The target was 5-carboxymethyl-2-hydroxymuconate delta-isomerase, or possibly one domain of it, and the binder was a nanobody.

Target sequence: MPHFIVECTENIREEARLPELFASVNTALAATGIFPLGGIRSRAHWIDTWQMADGKHDYAFVHMTLKIGSGRSLESRQEVGEMLFDLIKTHFASLMESRYLALSFEIAELHPTLNFKQNNVHALFK

Starting nanobody: DVQLQASGGGSVQAGGSLRLSCVASQNVLENWVVGWYRQVPGSQRERVALIVADLIFYAGSVEGRFTISRDNAKNSIYLQMNNLKPEDSAVYYCRAFYGDFYWGQGTQVTVSS

Modelled complex:
């Protein structure tokens, strides 16, 4: 059910090491006890057309969104967000030193009733 | 239904060391998100150290001086505090997070110059 969605500029496609980020994020989300592992779906959307600021350097950005079911307290969402952003900052620390890079991360909620699902992967994880 | 009990606080001179312990009432802390927080009266509780899976995070003010650890066989987490400073004086709380928040009662740490 939780969707971790990464919008990443293509100029850092290899350097971003997103498969490793996804493995870490999925493990951390499961560790919270809120998100069953079989429902976690992490993915990237690569951006081939963009401009940051004045466009005069090889700028990059990574914008990340965690979409979760509604009804969690603000305190729980804050904890998940802060925890994941610590992990995100650690993952991109080296790249932040070698590149002009902007990181952003937010949590969004799925609609409380207009949220339709069928997932047979859950049965693999108890 | 999980209860945490923190201990090991006390008074120490600057430069000294203390080891805080937090024991859980059940064998449940393996792979939970666990950490230590502290609070000075009149301020918000601040995170000191956190374990998430196999990753460890520290507040910048304590990095290099404090070490968090987990002993699953004893249902415990620890905070080793070295080279203590007066600004480390606070009430320290352990916390576990798994579906909900579980807080220990505070243990006072007082560092005199």
């Amino acid at each position: 059910m939780p969707h971790f969605i990464v919008e990443c500029t293509e100029n850092i496609r290899e350097e971003a090491r997103l498969p490793e980020l996804f493995a870490s994020v999925n493990t951390a989300l499961a560790a919270t006890g809120i998100f069953p592992l079989g429902g976690i779906r992490s993915r990237a959307h690569w951006i081939d057309t963009w401009q940051m600021a004045d466009g005069k350097h090889d700028y990059a950005f990574v914008h990340m969104t965690l979409k979760i079911g509604s009804g969690r307290s603000l305190e729980s969402r804050q904890e998940v967000g802060e925890m994941l952003f610590d992990l995100i900052k650690t993952h991109f620390a080296s790249l932040m030193e070698s590149r002009y890079l902007a990181l952003s991360f937010e949590i969004a909620e799925l609609h409380p009733t207009l949220n339709f699902k069928q997932n047979n992967v859950h049965a693999l994880f108890k | 239904d999980v209860q945490l009990q923190a201990s090991g606080g006390g008074s120490v001179q600057a430069g000294g060391s203390l080891r805080l312990s937090c024991v859980a009432s059940q064998n449940v802390l393996e792979n939970w998100v666990v950490g230590w927080y502290r609070q000075v009266p009149g301020s918000q509780r601040e995170r000191v150290a956190l374990i998430v899976a196999d990753l460890i995070f520290y507040a910048g003010s304590v990095e290099g001086r404090f070490t968090i650890s987990r002993d699953n066989a004893k249902n415990s987490i620890y905070l080793q505090m070295n080279n203590l400073k007066p600004e480390d004086s606070a009430v320290y709380y352990c916390r576990a997070f798994y579906g909900d928040f579980y807080w220990g009662q505070g243990t006072q740490v007082t560092v005199s110059s």

The site spanned two helical stretches of the target, Ser24 to Thr32 and Glu75 to Thr90, plus loop residues Gly33 and Ile34. It mixed nonpolar side chains (Val80, Met83, Leu87) with acidic ones (Glu75, Glu79, Glu82, Asp86). Numbering ran sequentially along each chain, without an antibody scheme.

Every structure and binding outcome was computed, and nothing was measured. Each round made substitutions in the best nanobody so far, called the reference.

## Round 1: position 57

Leucine went in place of Phe57, a CDR2 residue lying against the target's Asp86 and Leu87. The variant ranked level with the reference and was set aside. Leu57 kept only Asp86, while the binder's Arg47 gained a salt bridge to target Glu82 and its Leu55 reached target Ser24, perhaps compensating.

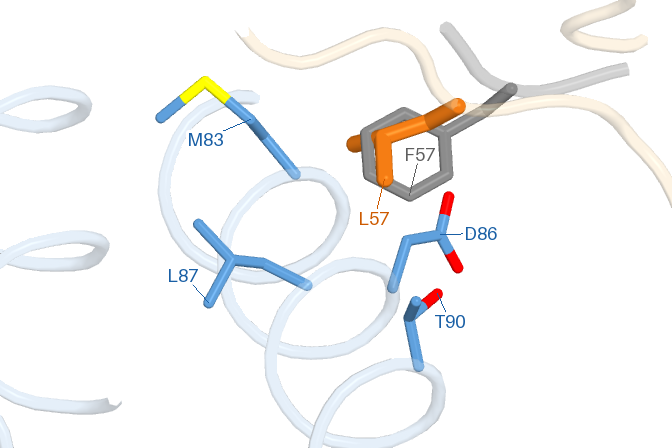
Leucine (orange) in place of Phe57 (gray), with target Met83, Asp86, Leu87 and Thr90 in blue. In every panel, a dashed line is a polar contact in that particular model; the description keeps to bonds found in a majority of the models.

## Round 2: positions 31 and 50

The variant had glutamine in place of Asn31 and valine in place of Leu50; the old residues grazed target Ala31 and Glu79, respectively. Computed binding held steady, and neither was kept. Gln31 still brushed Ala31 and Val50 made no lasting contact, suggesting that both positions were peripheral in this design.

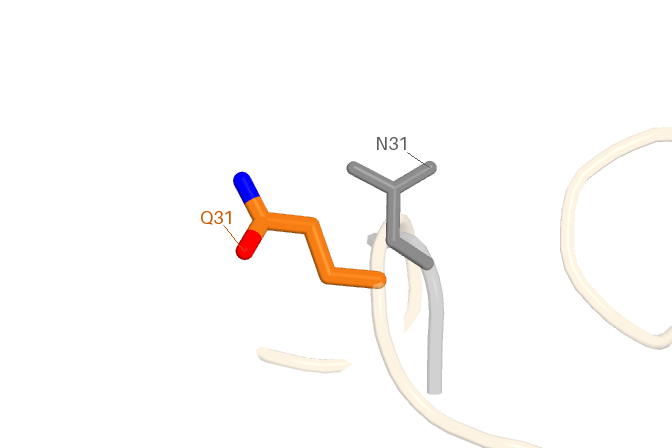
Glutamine in place of Asn31, with no target residue near enough to draw.

## Round 3: positions 57 and 101

Leucine in place of Phe57 was paired with isoleucine in place of Phe101. The first ring had met target Asp86 and Leu87, and the second, in CDR3, Glu75, Ser76 and Glu79. The pair scored about even with the reference, which stood.

Ile101 lost Ser76, and Leu57 only skimmed the helix. Binder Leu55 left target Leu87, while binder Phe97 reached target Val80. Neither replaced ring seemed essential when an aliphatic side chain stood in.

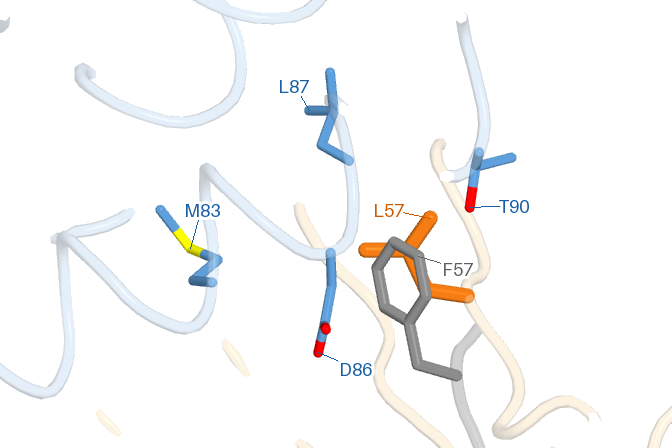
Leucine in place of Phe57, beside target Met83, Asp86, Leu87 and Thr90.

## Round 4: position 97

Tryptophan went in place of Phe97, a CDR3 residue touching target Thr32, Ile34 and Glu79. This design outperformed the reference in silico and replaced it. Trp97 retained Thr32 and Glu79 and exchanged Ile34 for Val80. The larger indole probably filled the space between the helices more fully, covering nonpolar surface.

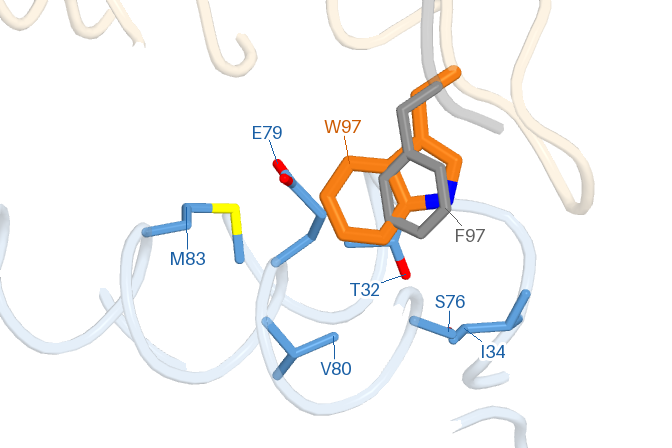
Tryptophan in place of Phe97, among target Thr32, Ile34, Glu79 and Val80.

## Round 5: position 101

Next came tryptophan in place of Phe101, which rested on target Glu75, Ser76 and Glu79. The variant ranked far lower and was dropped. It could not be placed reliably on the target, so its contacts were unknown. The fused rings may have been too bulky for this spot against the helix.

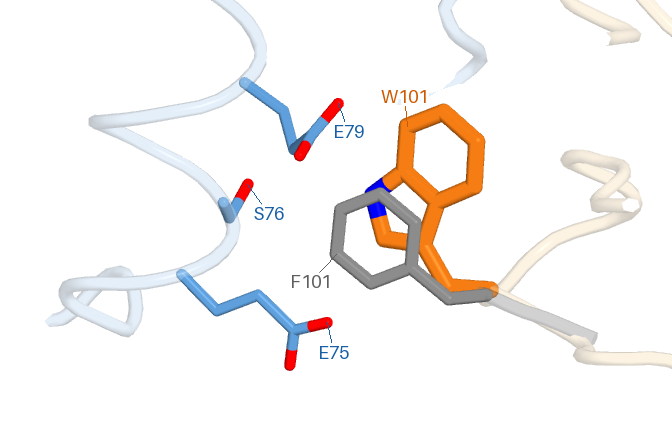
Tryptophan in place of Phe101, overlaid on the earlier design's pose, with target Glu75, Ser76 and Glu79.

## Round 6: position 97

Tyrosine was tried in place of Trp97, which lay against target Thr32, Glu79 and Val80. Computed binding went down, so tryptophan stayed. Tyr97 held Thr32 and Glu79 but missed Val80, and binder Leu50 lost its contact with target Met83. A smaller ring bearing a polar hydroxyl likely suited this nonpolar patch less well.

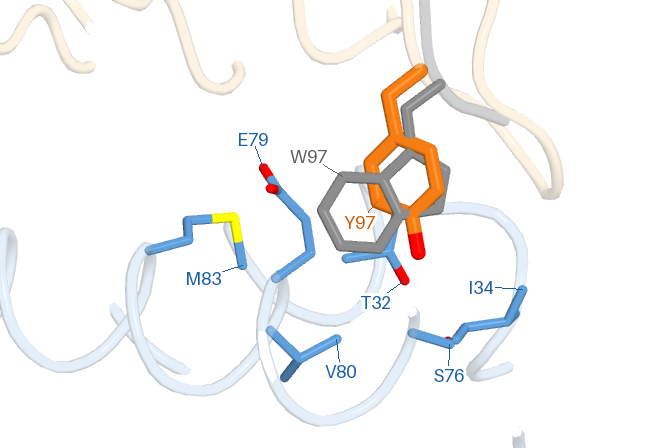
Tyrosine in place of Trp97, among target Thr32, Glu79, Val80 and Met83.

## Round 7: positions 57 and 99

This round combined leucine in place of Phe57, which touched target Asp86 and Leu87, with histidine in place of Gly99, whose backbone hydrogen-bonded to that of target Thr32. The ranking hardly moved, and the reference was retained.

His99 preserved that bond, added another to the backbone of target Gly33, and leaned on Gly33 and Ile34. Leu57 kept the ring's partners, and binder Leu55 reached target Ser24. The added contacts brought no evident predicted benefit.

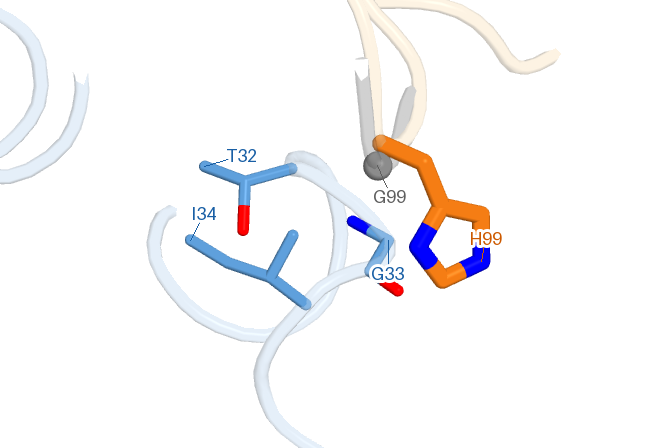
Histidine in place of Gly99, beside target Thr32, Gly33 and Ile34.

## Round 8: position 33

In CDR1, tryptophan went in place of Val33, which sat against target Ala31. The design scored far below the reference and was discarded. No dependable binding arrangement emerged. Valine's close approach to the helix probably left too little room for an indole.

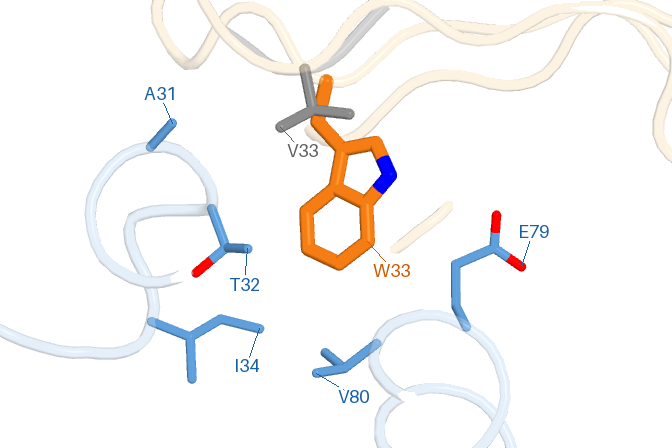
Tryptophan in place of Val33, with target Ala31, Thr32, Ile34, Glu79 and Val80.

## Round 9: positions 55 and 95

The substitutions were tryptophan in place of Leu55, which touched target Leu87, and glycine in place of Arg95, which formed a salt bridge with target Glu79. Computed binding fell steeply, and neither was carried forward. The modelled complex was too uncertain to interpret. Crowding at 55, the missing charge or a more flexible CDR3 could each have contributed.

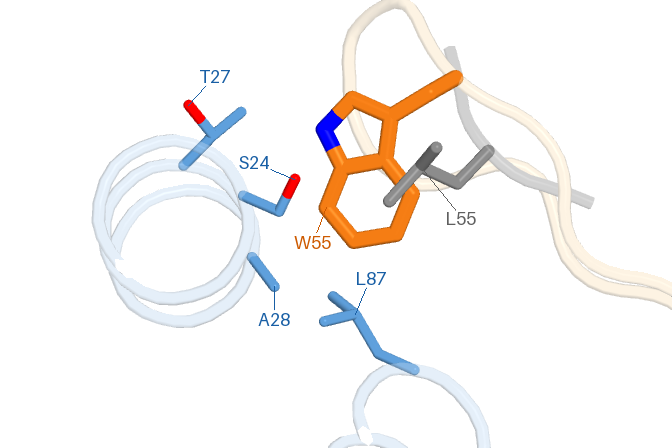
Tryptophan in place of Leu55, near target Ser24, Thr27, Ala28 and Leu87.

## Round 10: position 97

Alanine went in place of Trp97, the neighbour of target Thr32, Glu79 and Val80. It underperformed by a wide margin in silico, leaving the reference intact. The nanobody found no convincing placement, presumably because a methyl group could not span the helices as the indole had.

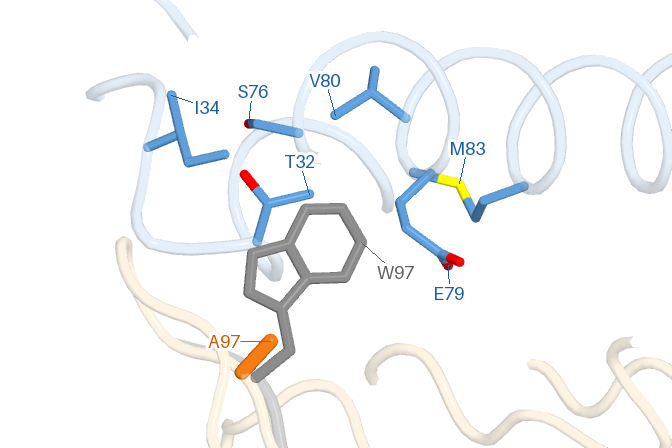
Alanine in place of Trp97, among target Thr32, Glu79, Val80 and Met83.

## Round 11: positions 57 and 97

Leucine in place of Phe57 accompanied serine in place of Trp97. The phenylalanine had covered target Asp86 and Leu87, and the tryptophan Thr32, Glu79 and Val80. The variant ranked lower and was not kept.

Ser97 merely grazed Thr32, Leu57 skimmed target Met83 and Leu87, and binder Phe101 lost target Glu75 and Ser76. Binder Arg47 gained a salt bridge to target Glu82, and binder Leu55 met target Ser24. Losing the indole was the likelier cause, since Leu57 alone had been neutral. The contacts did not explain why this pair cost less than alanine at 97.

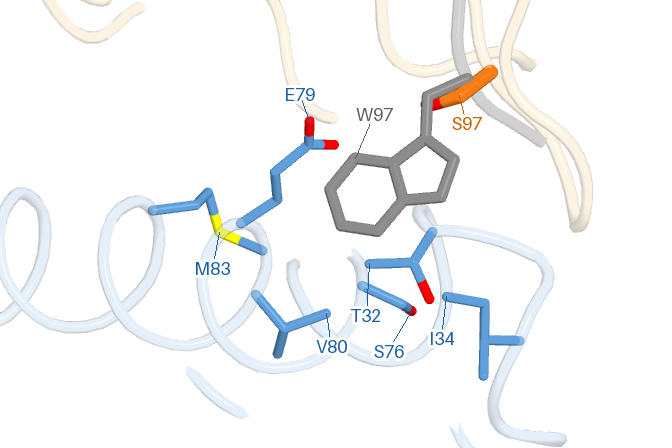
Serine in place of Trp97, among target Thr32, Glu79, Val80 and Met83.

## Round 12: positions 55 and 99

Methionine went in place of Leu55, which touched target Leu87, and histidine in place of Gly99, which shared a backbone hydrogen bond with target Thr32. Computed binding went up, and both substitutions entered the reference.

Met55 and His99 made the same contacts as their predecessors, leaving the gain unexplained. Flexible methionine may have fitted Leu87 more comfortably, and His99 had brought no gain alongside Leu57, but neither substitution was tested alone.

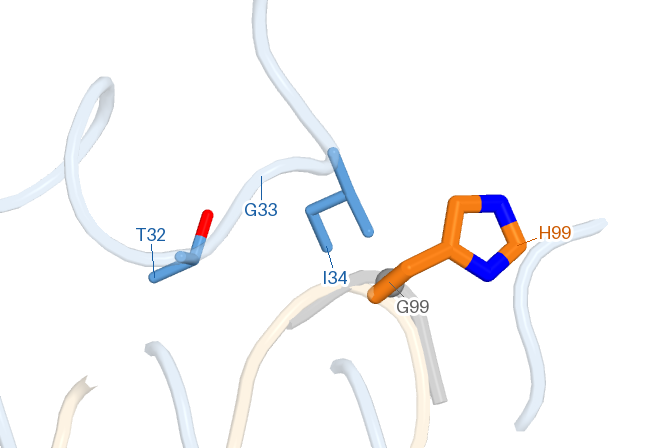
Histidine in place of Gly99, next to target Thr32, Gly33 and Ile34.

## Round 13: positions 57 and 101

The new reference received leucine in place of Phe57 and isoleucine in place of Phe101. The former ring lay on target Asp86 and Leu87, the latter on Glu75, Ser76 and Glu79. The pair was expected neither to help nor to hurt, and was left out.

Leu57 retained only Leu87, and Ile101 only Glu79. Binder Met55 reached target Thr27, while target Met83 traded binder Leu50 for Trp97. As in round 3, neighbours may have made up for the smaller side chains.

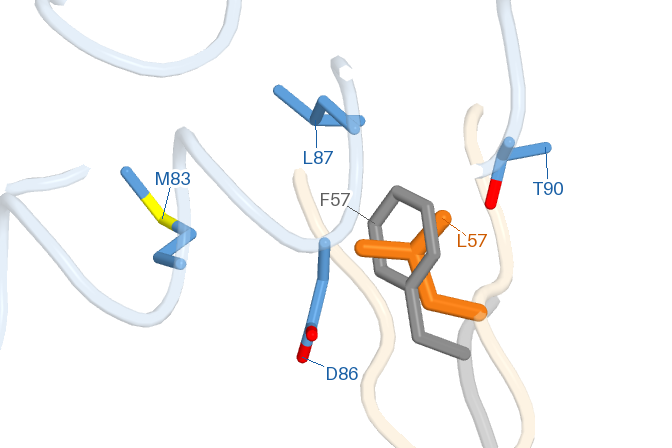
Leucine in place of Phe57, facing target Met83, Asp86, Leu87 and Thr90.

## Round 14: positions 55 and 98

This variant carried lysine in place of Met55, which rested on target Leu87, and arginine in place of Tyr98, which covered target Thr32 and Gly33. It scored far below the reference and went no further.

Lys55 met target Ser24 instead of Leu87. Arg98 kept Gly33 and hydrogen-bonded to the backbone of target Ala31. Binder Arg47 and Leu50 lost their packing against target Glu82 and Met83, respectively. A charge beside nonpolar Leu87 was plausibly unfavorable, though losing the tyrosine ring could have mattered as much.

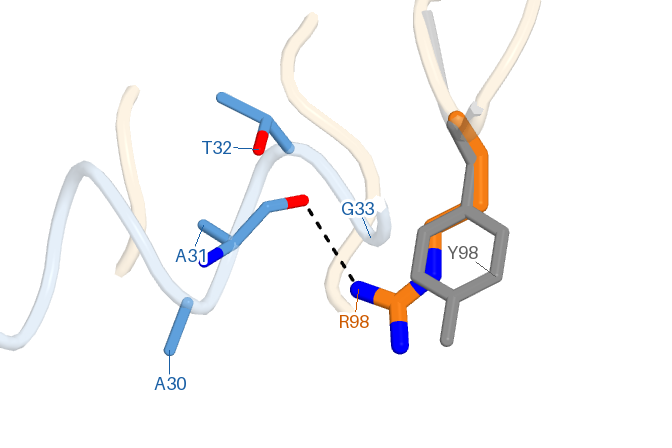
Arginine in place of Tyr98, beside target Ala30, Ala31, Thr32 and Gly33.

## Round 15: position 95

Leucine went in place of Arg95, the CDR3 salt-bridge partner of target Glu79. The substitution was expected to hurt, so arginine remained. Leu95 had no persistent contact with the target, probably lacking both the reach and the positive charge to engage the carboxylate.

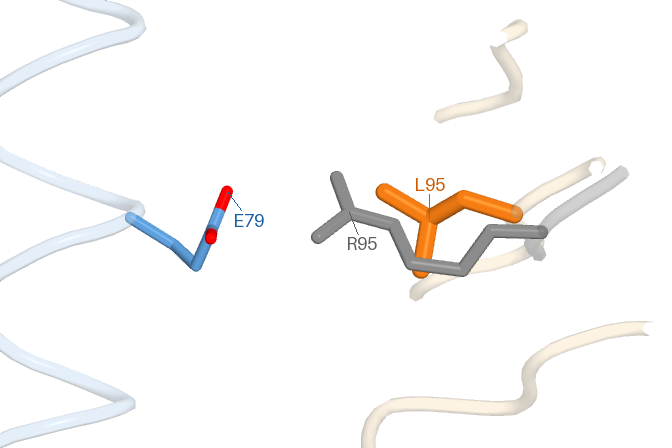
Leucine in place of Arg95, with target Glu79.

## Round 16: positions 33 and 57

Isoleucine in place of Val33, which touched target Ala31, joined leucine in place of Phe57, which touched target Asp86 and Leu87. Computed binding was essentially unchanged, and the reference stood.

Both new residues kept those partners, and Ile33 added target Thr32. Binder Arg47 formed a salt bridge with target Glu82, while binder Met55 and Trp97 reached target Thr27 and Met83, respectively. Position 33 apparently had room for one more carbon.

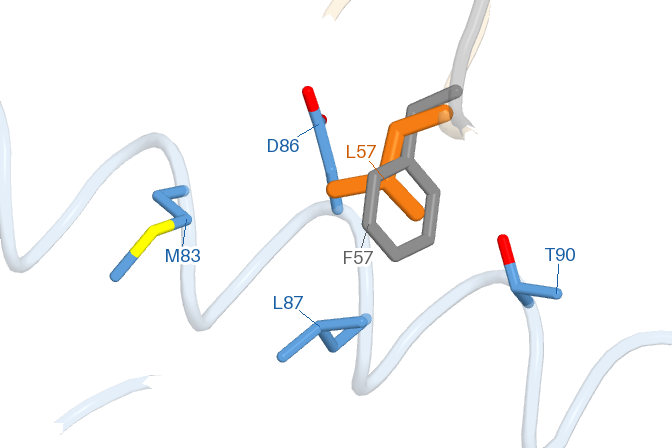
Leucine in place of Phe57, near target Met83, Asp86, Leu87 and Thr90.

## Round 17: positions 97 and 101

Alanine went in place of Trp97, which met target Thr32, Glu79 and Val80, and proline in place of Phe101, which met target Glu75, Ser76 and Glu79. The design ranked far lower and was rejected. No trustworthy complex was predicted. Ala97 alone had done similar damage earlier, so any added cost from proline's constrained backbone could not be distinguished.

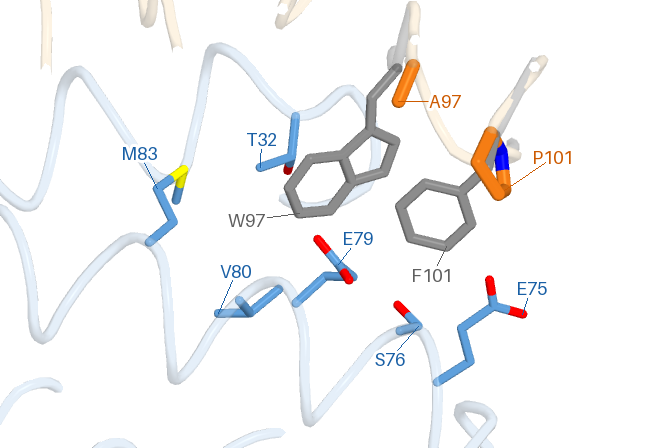
Alanine in place of Trp97 and proline in place of Phe101, overlaid on the earlier design's pose, with target Thr32, Glu75, Ser76, Glu79, Val80 and Met83.

## The final design

The best design came from round 12, with methionine in place of Leu55, tryptophan in place of Phe97 and histidine in place of Gly99. It ranked far higher than the start, and its interface was predicted with moderate confidence.

Final nanobody: DVQLQASGGGSVQAGGSLRLSCVASQNVLENWVVGWYRQVPGSQRERVALIVADMIFYAGSVEGRFTISRDNAKNSIYLQMNNLKPEDSAVYYCRAWYHDFYWGQGTQVTVSS

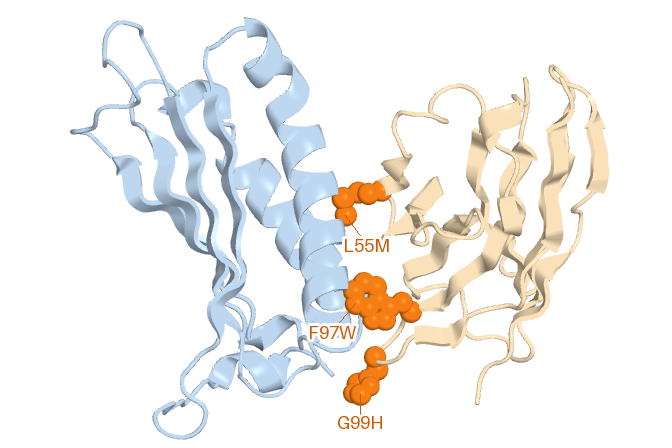
The whole final complex, with the target pale blue, the binder pale orange and side chains that differ from the start as orange spheres.

## What the predictions favored

The clearest preference was for a large aromatic at binder position 97, spanning target Thr32, Glu79 and Val80, where tryptophan ranked above phenylalanine and tyrosine. The predictions also favored arginine at 95, opposite target Glu79. Methionine at 55, against target Leu87, and histidine at 99, along the backbone of target Thr32, were favored as a pair.

Binder positions 33, 57 and 101 accepted moderately sized nonpolar side chains: valine or isoleucine at 33, phenylalanine or leucine at 57, and phenylalanine or isoleucine at 101. The final interface also used framework Arg47, salt-bridged to target Asp86, and binder Val52, against target Ala28 and Met83, though neither was varied. Binder Leu50 lay on Met83 too, and binder Tyr98 covered target Thr32 and Gly33.

The predictions argued against shrinking position 97, replacing Arg95 with an uncharged residue, or putting tryptophan at 33 or 101. Trp55 with Gly95 and Lys55 with Arg98 were strongly disfavored as pairs. Overall, they favored a binder with an indole between the target's helices, moderate nonpolar bulk around it, and arginines facing the acidic residues.